Researcher: The surface this binder covers is a patch of aromatic-rich loops and neighbouring helical residues on Type IV secretion protein Rhs from Sphingomonas.

The target sequence, possibly one domain of the protein, is: MVSKSISRALTPGELRYAMQVFGTALDYKRVKVHNERAYFFQPSDTAITPDGEVYFPPASYKPDFSGSITSAAWLIHELTHCWQYQQGMWVRVRAMLNRSYEYGDLSKSQKSFLSYGIEAQASIVEDYFLVAHGKTPQQGRGAYQDYVNLIPFAVGKNR

The starting minibinder, 83 residues long, is: MRFTIEQVLEMLKFFVPSDSPNPEVYIDGNSVVLEIKNASEERMKDLVRLFRKLAKILKPIGFSGSLHIDGDYLRMRFRKLEQ

Predicted starting complex, target first:
């Protein structure tokens, strides 16, 4: 049953997963998850994150994305856009200017995290979450430690 | 396919944080305008590149783009073509 509430905070499960990734780098109180399109041109299978709040069309929305690693990883991708927004980035402009999600092989790259395109940054963080939970990265390649070394806020950085 | 002026306004607003008074996005007659004052160099470079992409996308759907830059001021305009 689709909720009548259009927006909500992160659930406890979603917050738990987000904290594993972002730690204190993300201000979670500023994040909302919406059960609606943000704009008329938003495809029904696409989330967008304007102004640091995540919009899932009703067909894609879940009351709690923490029910599986796969759905949580999608939320982590969008929360990376929330972090980018909180850093002052014009995420939607940068996404239009560089639409690539792929980041290549991190073991063979000397690029800093912020030199990747905005969507590639989100793919890196999403794949970090996947790898941390024993899954295969989806947009590039890297071992767990490659992601930890690259991502500035990785909670596993001191482990 | 043709978009209304209001739809193009929404598209331009998509790119601008809604909690920012700068840049402004508004309708001026049969045009949609994005205007920034006192832009940083980084903002100016991003907006010039955005304009180039948007002008290409909007032209086949009925809007002609123009860009004006003066120092740290930028204005892009997308005017609805009558035919």
């Amino acid at each position: 049953m689709v909720s009548k509430s259009i927006s909500r905070a992160l659930t406890p499960g979603e917050l738990r997963y987000a904290m594993q990734v972002f730690g204190t780098a993300l201000d979670y109180k500023r994040v909302k998850v919406h059960n609606e399109r943000a704009y008329f041109f938003q495809p029904s299978d696409t989330a967008i994150t304007p102004d640091g709040e995540v919009y899932f069309p009703p067909a894609s929305y879940k009351p709690d994305f923490s029910g599986s690693i796969t759905s949580a990883a999608w939320l982590i991708h969008e929360l990376t856009h929330c972090w980018q927004y909180q850093q002052g980035m014009w995420v939607r402009v940068r996404a239009m200017l560089n639409r690539s999600y792929e980041y290549g092989d991190l073991s063979k790259s000397q690029k800093s995290f912020l030199s990747y395109g905005i969507e590639a940054q989100a793919s890196i963080v999403e794949d970090y979450f996947l790898v941390a939970h024993g899954k295969t990265p989806q947009q590039g390649r890297g071992a767990y430690q490659d992601y930890v070394n690259l991502i500035p806020f990785a909670v596993g950085k001191n482990r | 396919m043709r978009f209304t002026i209001e739809q193009v306004l929404e598209m331009l607003k998509f790119f601008v944080p809604s909690d920012s008074p700068n840049p402004e996005v508004y309708i001026d007659g049969n045009s949609v305008v994005l205007e920034i004052k006192n832009a940083s160099e980084e903002r100016m470079k991003d907006l010039v590149r955005l304009f180039r992409k948007l002008a290409k996308i909007l032209k086949p759907i009925g809007f002609s783009g123009s860009l004006h830059i003066d120092g740290d001021y930028l204005r892009m305009r997308f005017r609805k073509l009558e035919q």

How do they meet?

Modeller: Every structure and outcome here is computed, not measured. The binder's first helix lies against target Tyr39, Phe40 and Phe41 and reaches Arg92, Val93 and Met96. The following loop meets target Asp51, Tyr85 and Trp90, while the second helix runs past target Trp90, Arg94 and Leu97.

Researcher: Estimate whether F3L, F14D and R43L together improve, impair or maintain binding.

Modeller: They likely impair it, so the start remains the running best. Binder Phe3 rests on target Phe40, and binder Phe14 sits among target Tyr39, Phe41, Ile48 and Arg92. Binder Arg43 lies against target Trp90 and hydrogen-bonds to the Gly88 backbone. The mutant cannot be placed reliably, but a charge in Phe14's largely hydrophobic site is one plausible cost.

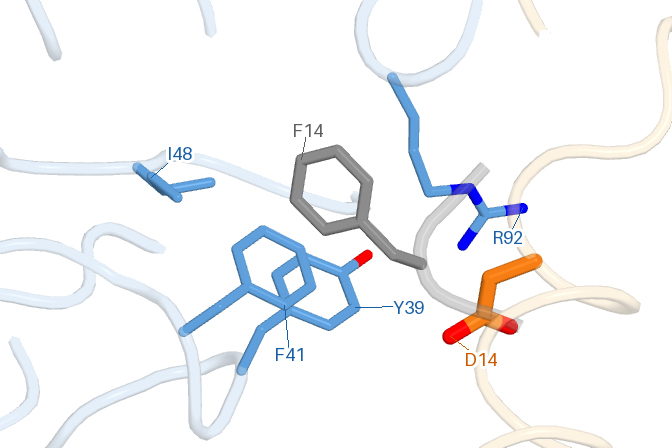
F14D beside target Tyr39, Phe41, Ile48 and Arg92, with the old side chain gray, the new one orange and target residues blue. In every panel, a dashed line is a polar contact in that particular model; a bond that most other predictions lack is treated as absent in the text.

Researcher: If the binder carried E10Q, K13R and D72T, would predicted binding get stronger?

Modeller: No, it is expected to stay about the same, and the swaps are not kept. In the first helix, Glu10 touches target Tyr39 and Phe40 and hydrogen-bonds to the Phe40 backbone. Gln10 makes no lasting contact here, suggesting those interactions are dispensable. Binder position 13 only grazes the target, and loop position 72 does not engage it.

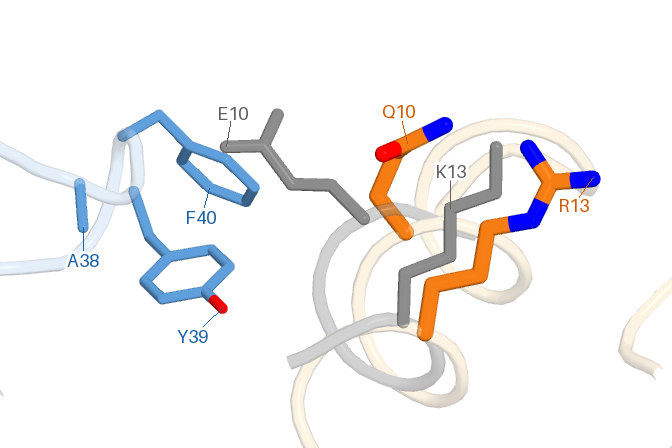
E10Q and K13R with target Ala38, Tyr39 and Phe40.

Researcher: Should the combination of E10L, P23D and D46P be avoided?

Modeller: Yes, predicted binding drops. Binder Pro23, in the first strand, touches target Trp90, while binder Asp46 forms a salt bridge with target Arg94 and touches Leu97. No dependable pose emerges for the mutant. Proline would remove that bridge and could distort the second helix, though the other swaps may contribute.

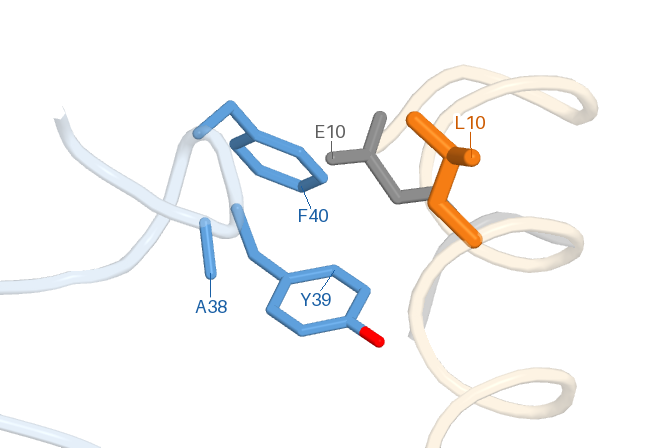
E10L overlaid on the earlier design's pose, near target Ala38, Tyr39 and Phe40.

Researcher: Do F14Y, R43F and L50A leave the modelled affinity intact?

Modeller: No, modelled affinity drops, and the mutant's placement is uncertain. Tyrosine adds a hydroxyl to binder Phe14's site, phenylalanine cannot make Arg43's side-chain hydrogen bond, and alanine shortens Leu50, which reaches target Met96 from the second helix. Any of these could matter.

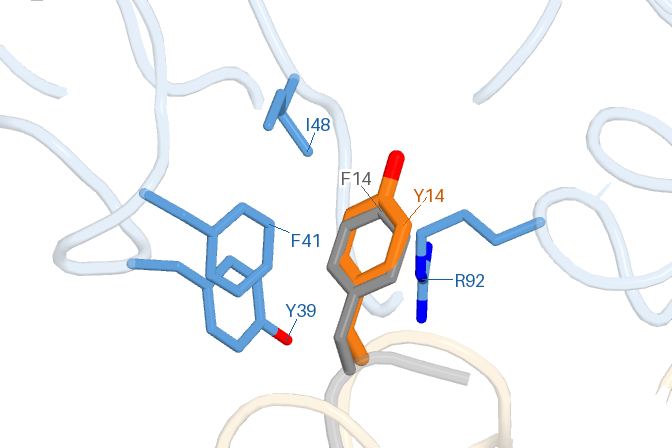
F14Y among target Tyr39, Phe41, Ile48 and Arg92.

Researcher: Estimate whether E10D with F14V improves, impairs or maintains binding.

Modeller: It likely impairs binding, and no trustworthy pose results. Both swaps shorten first-helix side chains. Since Glu10's contacts appear dispensable, I suspect valine fails to fill the space between target Tyr39, Phe41 and Ile48, but neither swap is isolated.

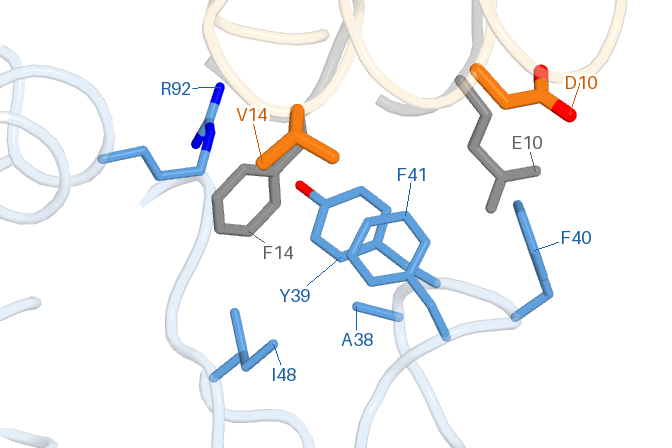
F14V and E10D with target Tyr39, Phe40, Phe41, Ile48 and Arg92.

Researcher: If the binder carried E10Q and M11V, would predicted binding get stronger?

Modeller: Yes, it is predicted to strengthen, and this mutant becomes the running best. Binder Gln10 touches target Phe40 but gives up the hydrogen bond and Tyr39. Binder Met11 spans target Phe40 and Phe41, whereas Val11 here rests on Phe41. A compact hydrophobic group may suit those rings. E10Q also appears in a neutral mutant, which points toward M11V without proving it.

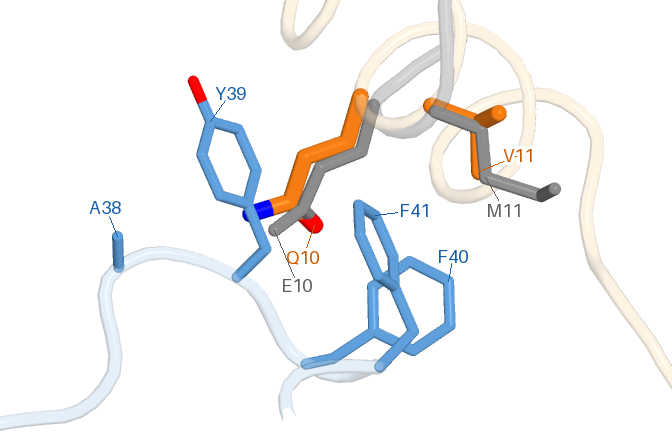
E10Q and M11V with target Tyr39, Phe40 and Phe41.

Researcher: Should R49A with I61R be avoided?

Modeller: No, the pair boosts predicted binding and joins the running best. In the second helix, Ala49 touches target Leu97 as Arg49 does, and binder loop position 61 has no stable contact either way. The contacts do not explain the gain.

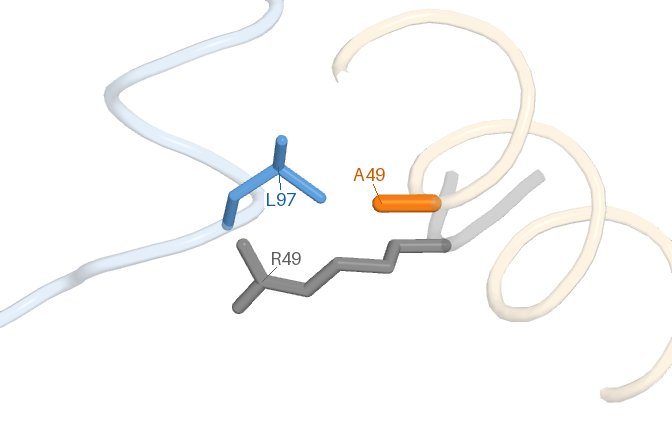
R49A beside target Leu97.

Researcher: Do P17A, R43K and L50V leave the computed affinity intact?

Modeller: No, computed affinity drops sharply. In the running best, loop residue Pro17 and Arg43 both lean on target Trp90, and binder Leu50 meets target Val93 and Met96. The mutant has no reliable pose. Lysine preserves the charge, so the loss may reflect altered shape or hydrogen bonding, or reduced packing from the smaller alanine and valine.

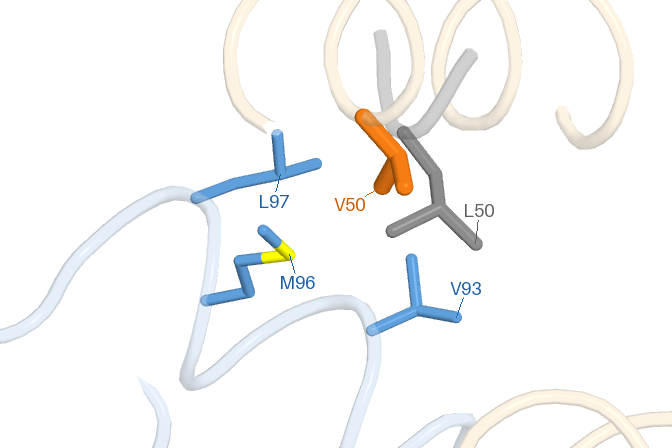
L50V near target Val93, Met96 and Leu97.

Researcher: Estimate whether F3D with R43E improves, impairs or maintains binding.

Modeller: It likely impairs binding severely, leaving the pose unresolved. Carboxylates replace side chains that cover target Phe40 and Trp90. They are probably poor partners for those rings, and glutamate cannot donate a hydrogen bond to the target's Gly88 backbone.

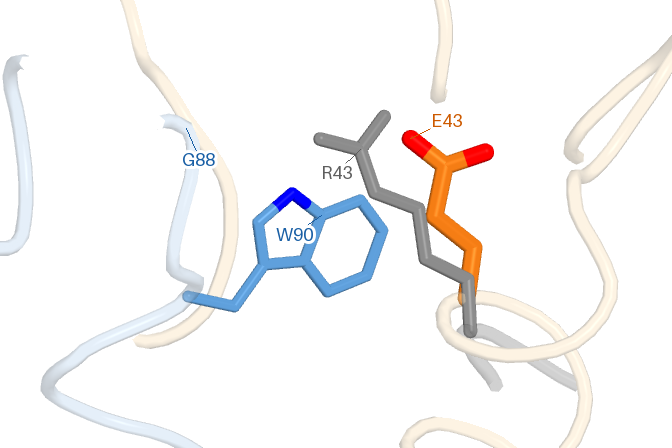
R43E beside target Gly88 and Trp90.

Researcher: If the binder carried I5V, P23A and K80A, would predicted binding get stronger?

Modeller: Yes, it is predicted to get much stronger, and all three enter the running best. Binder Ala23 keeps proline's contact with target Trp90, and binder Val16 now meets that ring too, while binder Asp46 loses its packing against target Arg94. Positions 5 and 80, in the binder's first helix and fourth strand, stay off the interface. Alanine may let the nearby loop settle around Trp90, but the credit belongs to the set.

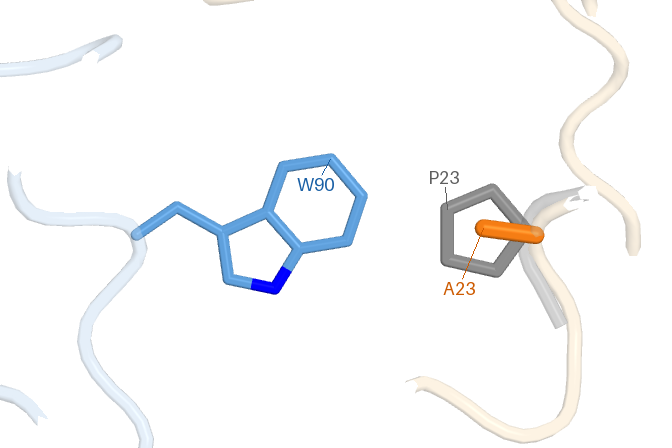
P23A beside target Trp90.

Researcher: Should the combination of F15W, P17R and R43V be avoided?

Modeller: Yes, predicted binding falls steeply. Binder Phe15, ending the first helix, nestles against target Arg92, Val93 and Met96. Tryptophan may be too bulky there, and the other swaps replace partners of target Trp90. Without a credible mutant pose, the cause stays open.

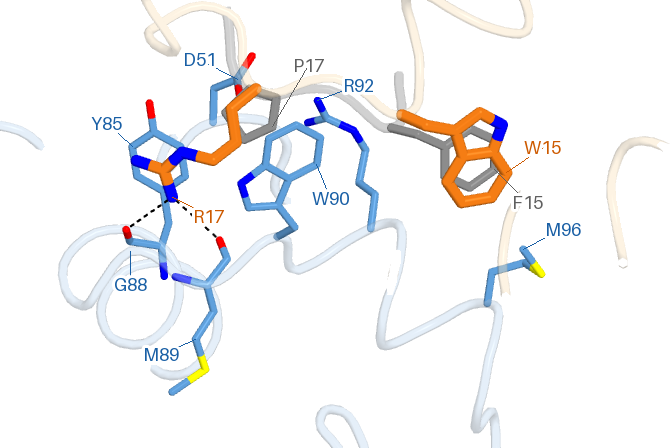
P17R and F15W with target Asp51, Tyr85, Trp90, Arg92 and Met96.

Researcher: Does F15D with R43E leave the modelled affinity intact?

Modeller: No, modelled affinity drops greatly, and the binder cannot be positioned with confidence. Aspartate would strip the hydrophobic cover from target Val93 and Met96, while glutamate reverses the charge beside target Gly88 and Trp90. Either could be responsible.

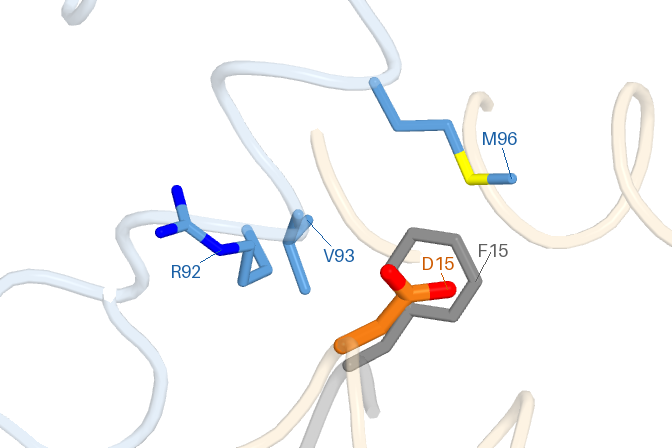
F15D near target Arg92, Val93 and Met96.

Researcher: Estimate whether K13R with K59R improves, impairs or maintains binding.

Modeller: It likely maintains binding, and the running best stands. Either side chain at binder position 13 merely brushes target Tyr39, and position 59 in the second helix makes no persistent contact. Both swaps preserve charge at peripheral sites, which may be why little changes.

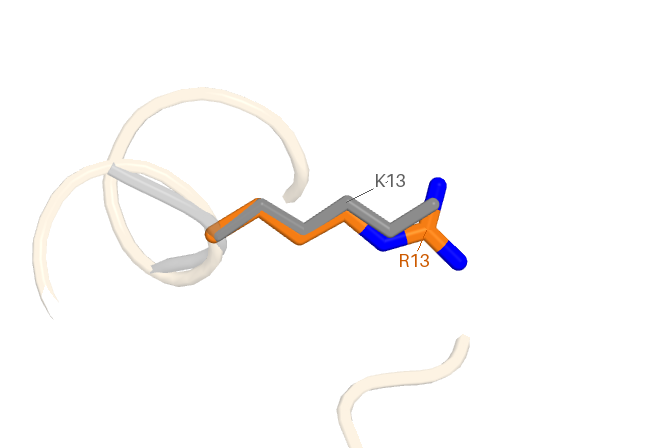
K13R, with no target residue close enough to be drawn.

Researcher: If the binder carried K13R, F15Y and R43H, would predicted binding get stronger?

Modeller: No, it is predicted to weaken greatly. Binder Arg13 still skims target Tyr39, and binder Tyr15 retains target Arg92, Val93 and Met96. Binder His43 touches target Trp90 but lacks the bond to Gly88, and binder Ala23 loses Trp90. The missing bond or a poorly accommodated tyrosine hydroxyl could explain it.

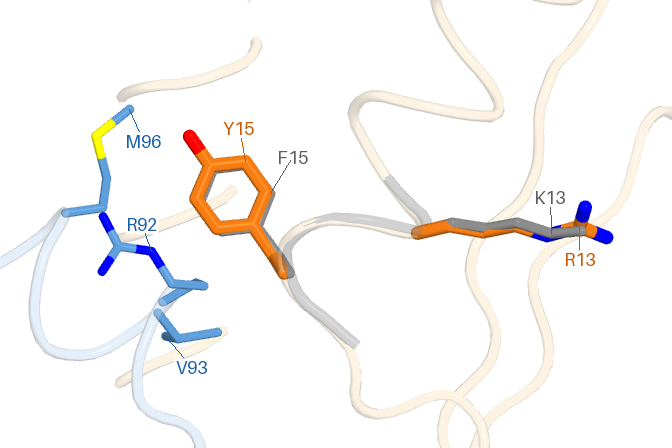
F15Y and K13R with target Arg92, Val93 and Met96.

Researcher: Should K13R with H68R be avoided?

Modeller: Not necessarily; the pair is predicted to be neutral, though it is not carried forward. Binder position 13 stays at the fringe of target Tyr39, and neither residue at position 68, in the binder's third strand, holds a target contact.

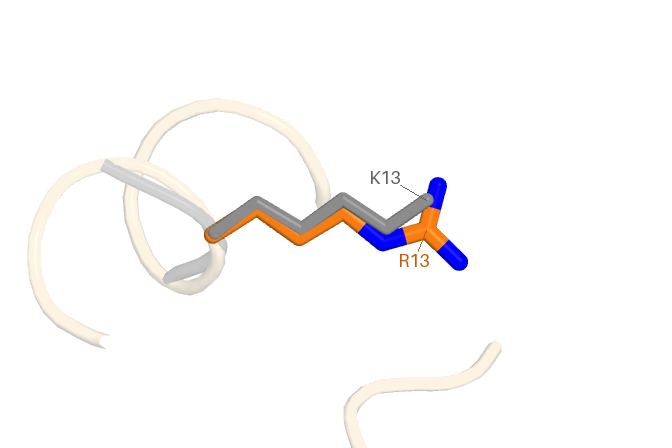
The binder's K13R swap, with no target residue within drawing range.

Researcher: Do Q10Y, V11K and V16F leave the computed affinity intact?

Modeller: No, computed affinity drops heavily, with no convincing pose. In the running best, Gln10 touches target Phe40, Val11 now meets target Phe40 and Phe41, and Val16 rests on target Trp90. Lysine may bury a charge against the phenylalanines, and the new rings may crowd the interface.

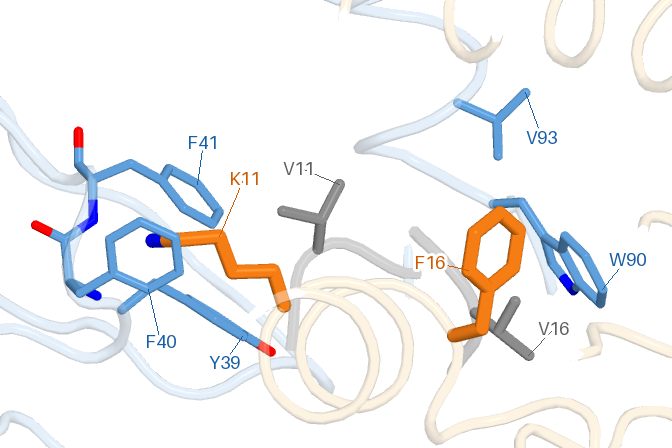
V11K and V16F overlaid on the earlier design's pose, with target Tyr39, Phe40, Phe41, Trp90 and Val93.

Researcher: Estimate whether V16I with R52K improves, impairs or maintains binding.

Modeller: It likely maintains binding, so the running best is unchanged. Binder Ile16 keeps valine's contact with target Trp90, although binder Ala23 loses its own. Position 52 in the second helix stays out of contact. The loop seems to tolerate a slightly larger aliphatic group.

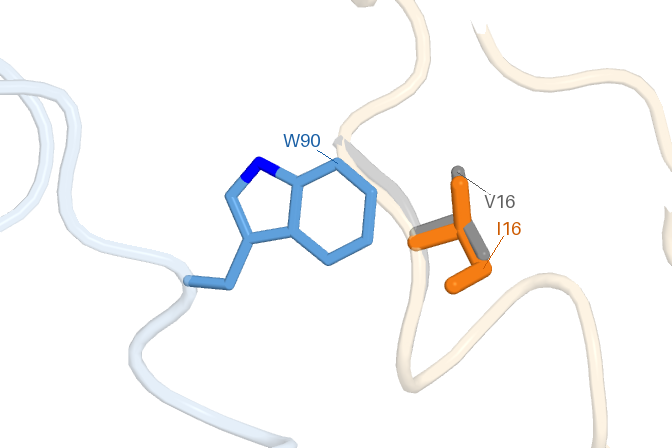
V16I beside target Trp90.

Researcher: Which design comes out best overall?

Modeller: The one carrying I5V, E10Q, M11V, P23A, R49A, I61R and K80A. Its predicted binding is far better than the start's, and its interface is modelled with confidence.

Its sequence is: MRFTVEQVLQVLKFFVPSDSPNAEVYIDGNSVVLEIKNASEERMKDLVALFRKLAKILKPRGFSGSLHIDGDYLRMRFRALEQ

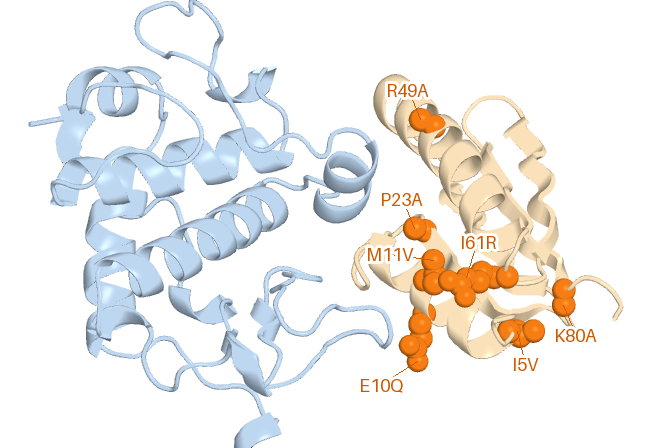
The final complex, with the target pale blue, the binder pale orange and side chains that differ from the start as orange spheres.

Researcher: What does this target want from a binder?

Modeller: The predictions favor hydrophobic cover for its aromatic loops and adjacent helix. Binder Phe3, a compact Val11 and Phe14 cover target Tyr39 through Phe41, with Gln10 alongside. Binder Phe15 and Leu50 cover target Val93 and Met96. Target Trp90 is surrounded by binder Val16, Pro17, Ala23, Ile36 and Leu47, all small or medium nonpolar residues, together with Arg43.

The favored design also keeps hydrogen bonds from binder Arg43, Ser18 and Asp19 to target Gly88, Asp51 and Tyr85 respectively, and a salt bridge from binder Asp46 to target Arg94.

On the binder, the predictions favor keeping Phe14, Phe15 and Arg43, since every mutant replacing any of them fares worse, even with similar side chains. They disfavor charges at hydrophobic positions 3, 11, 14, 15, 17 and 23, a shorter side chain at 50, and proline at 46. Those swaps all come in combinations, so each warning is an inference about where the predicted loss arises.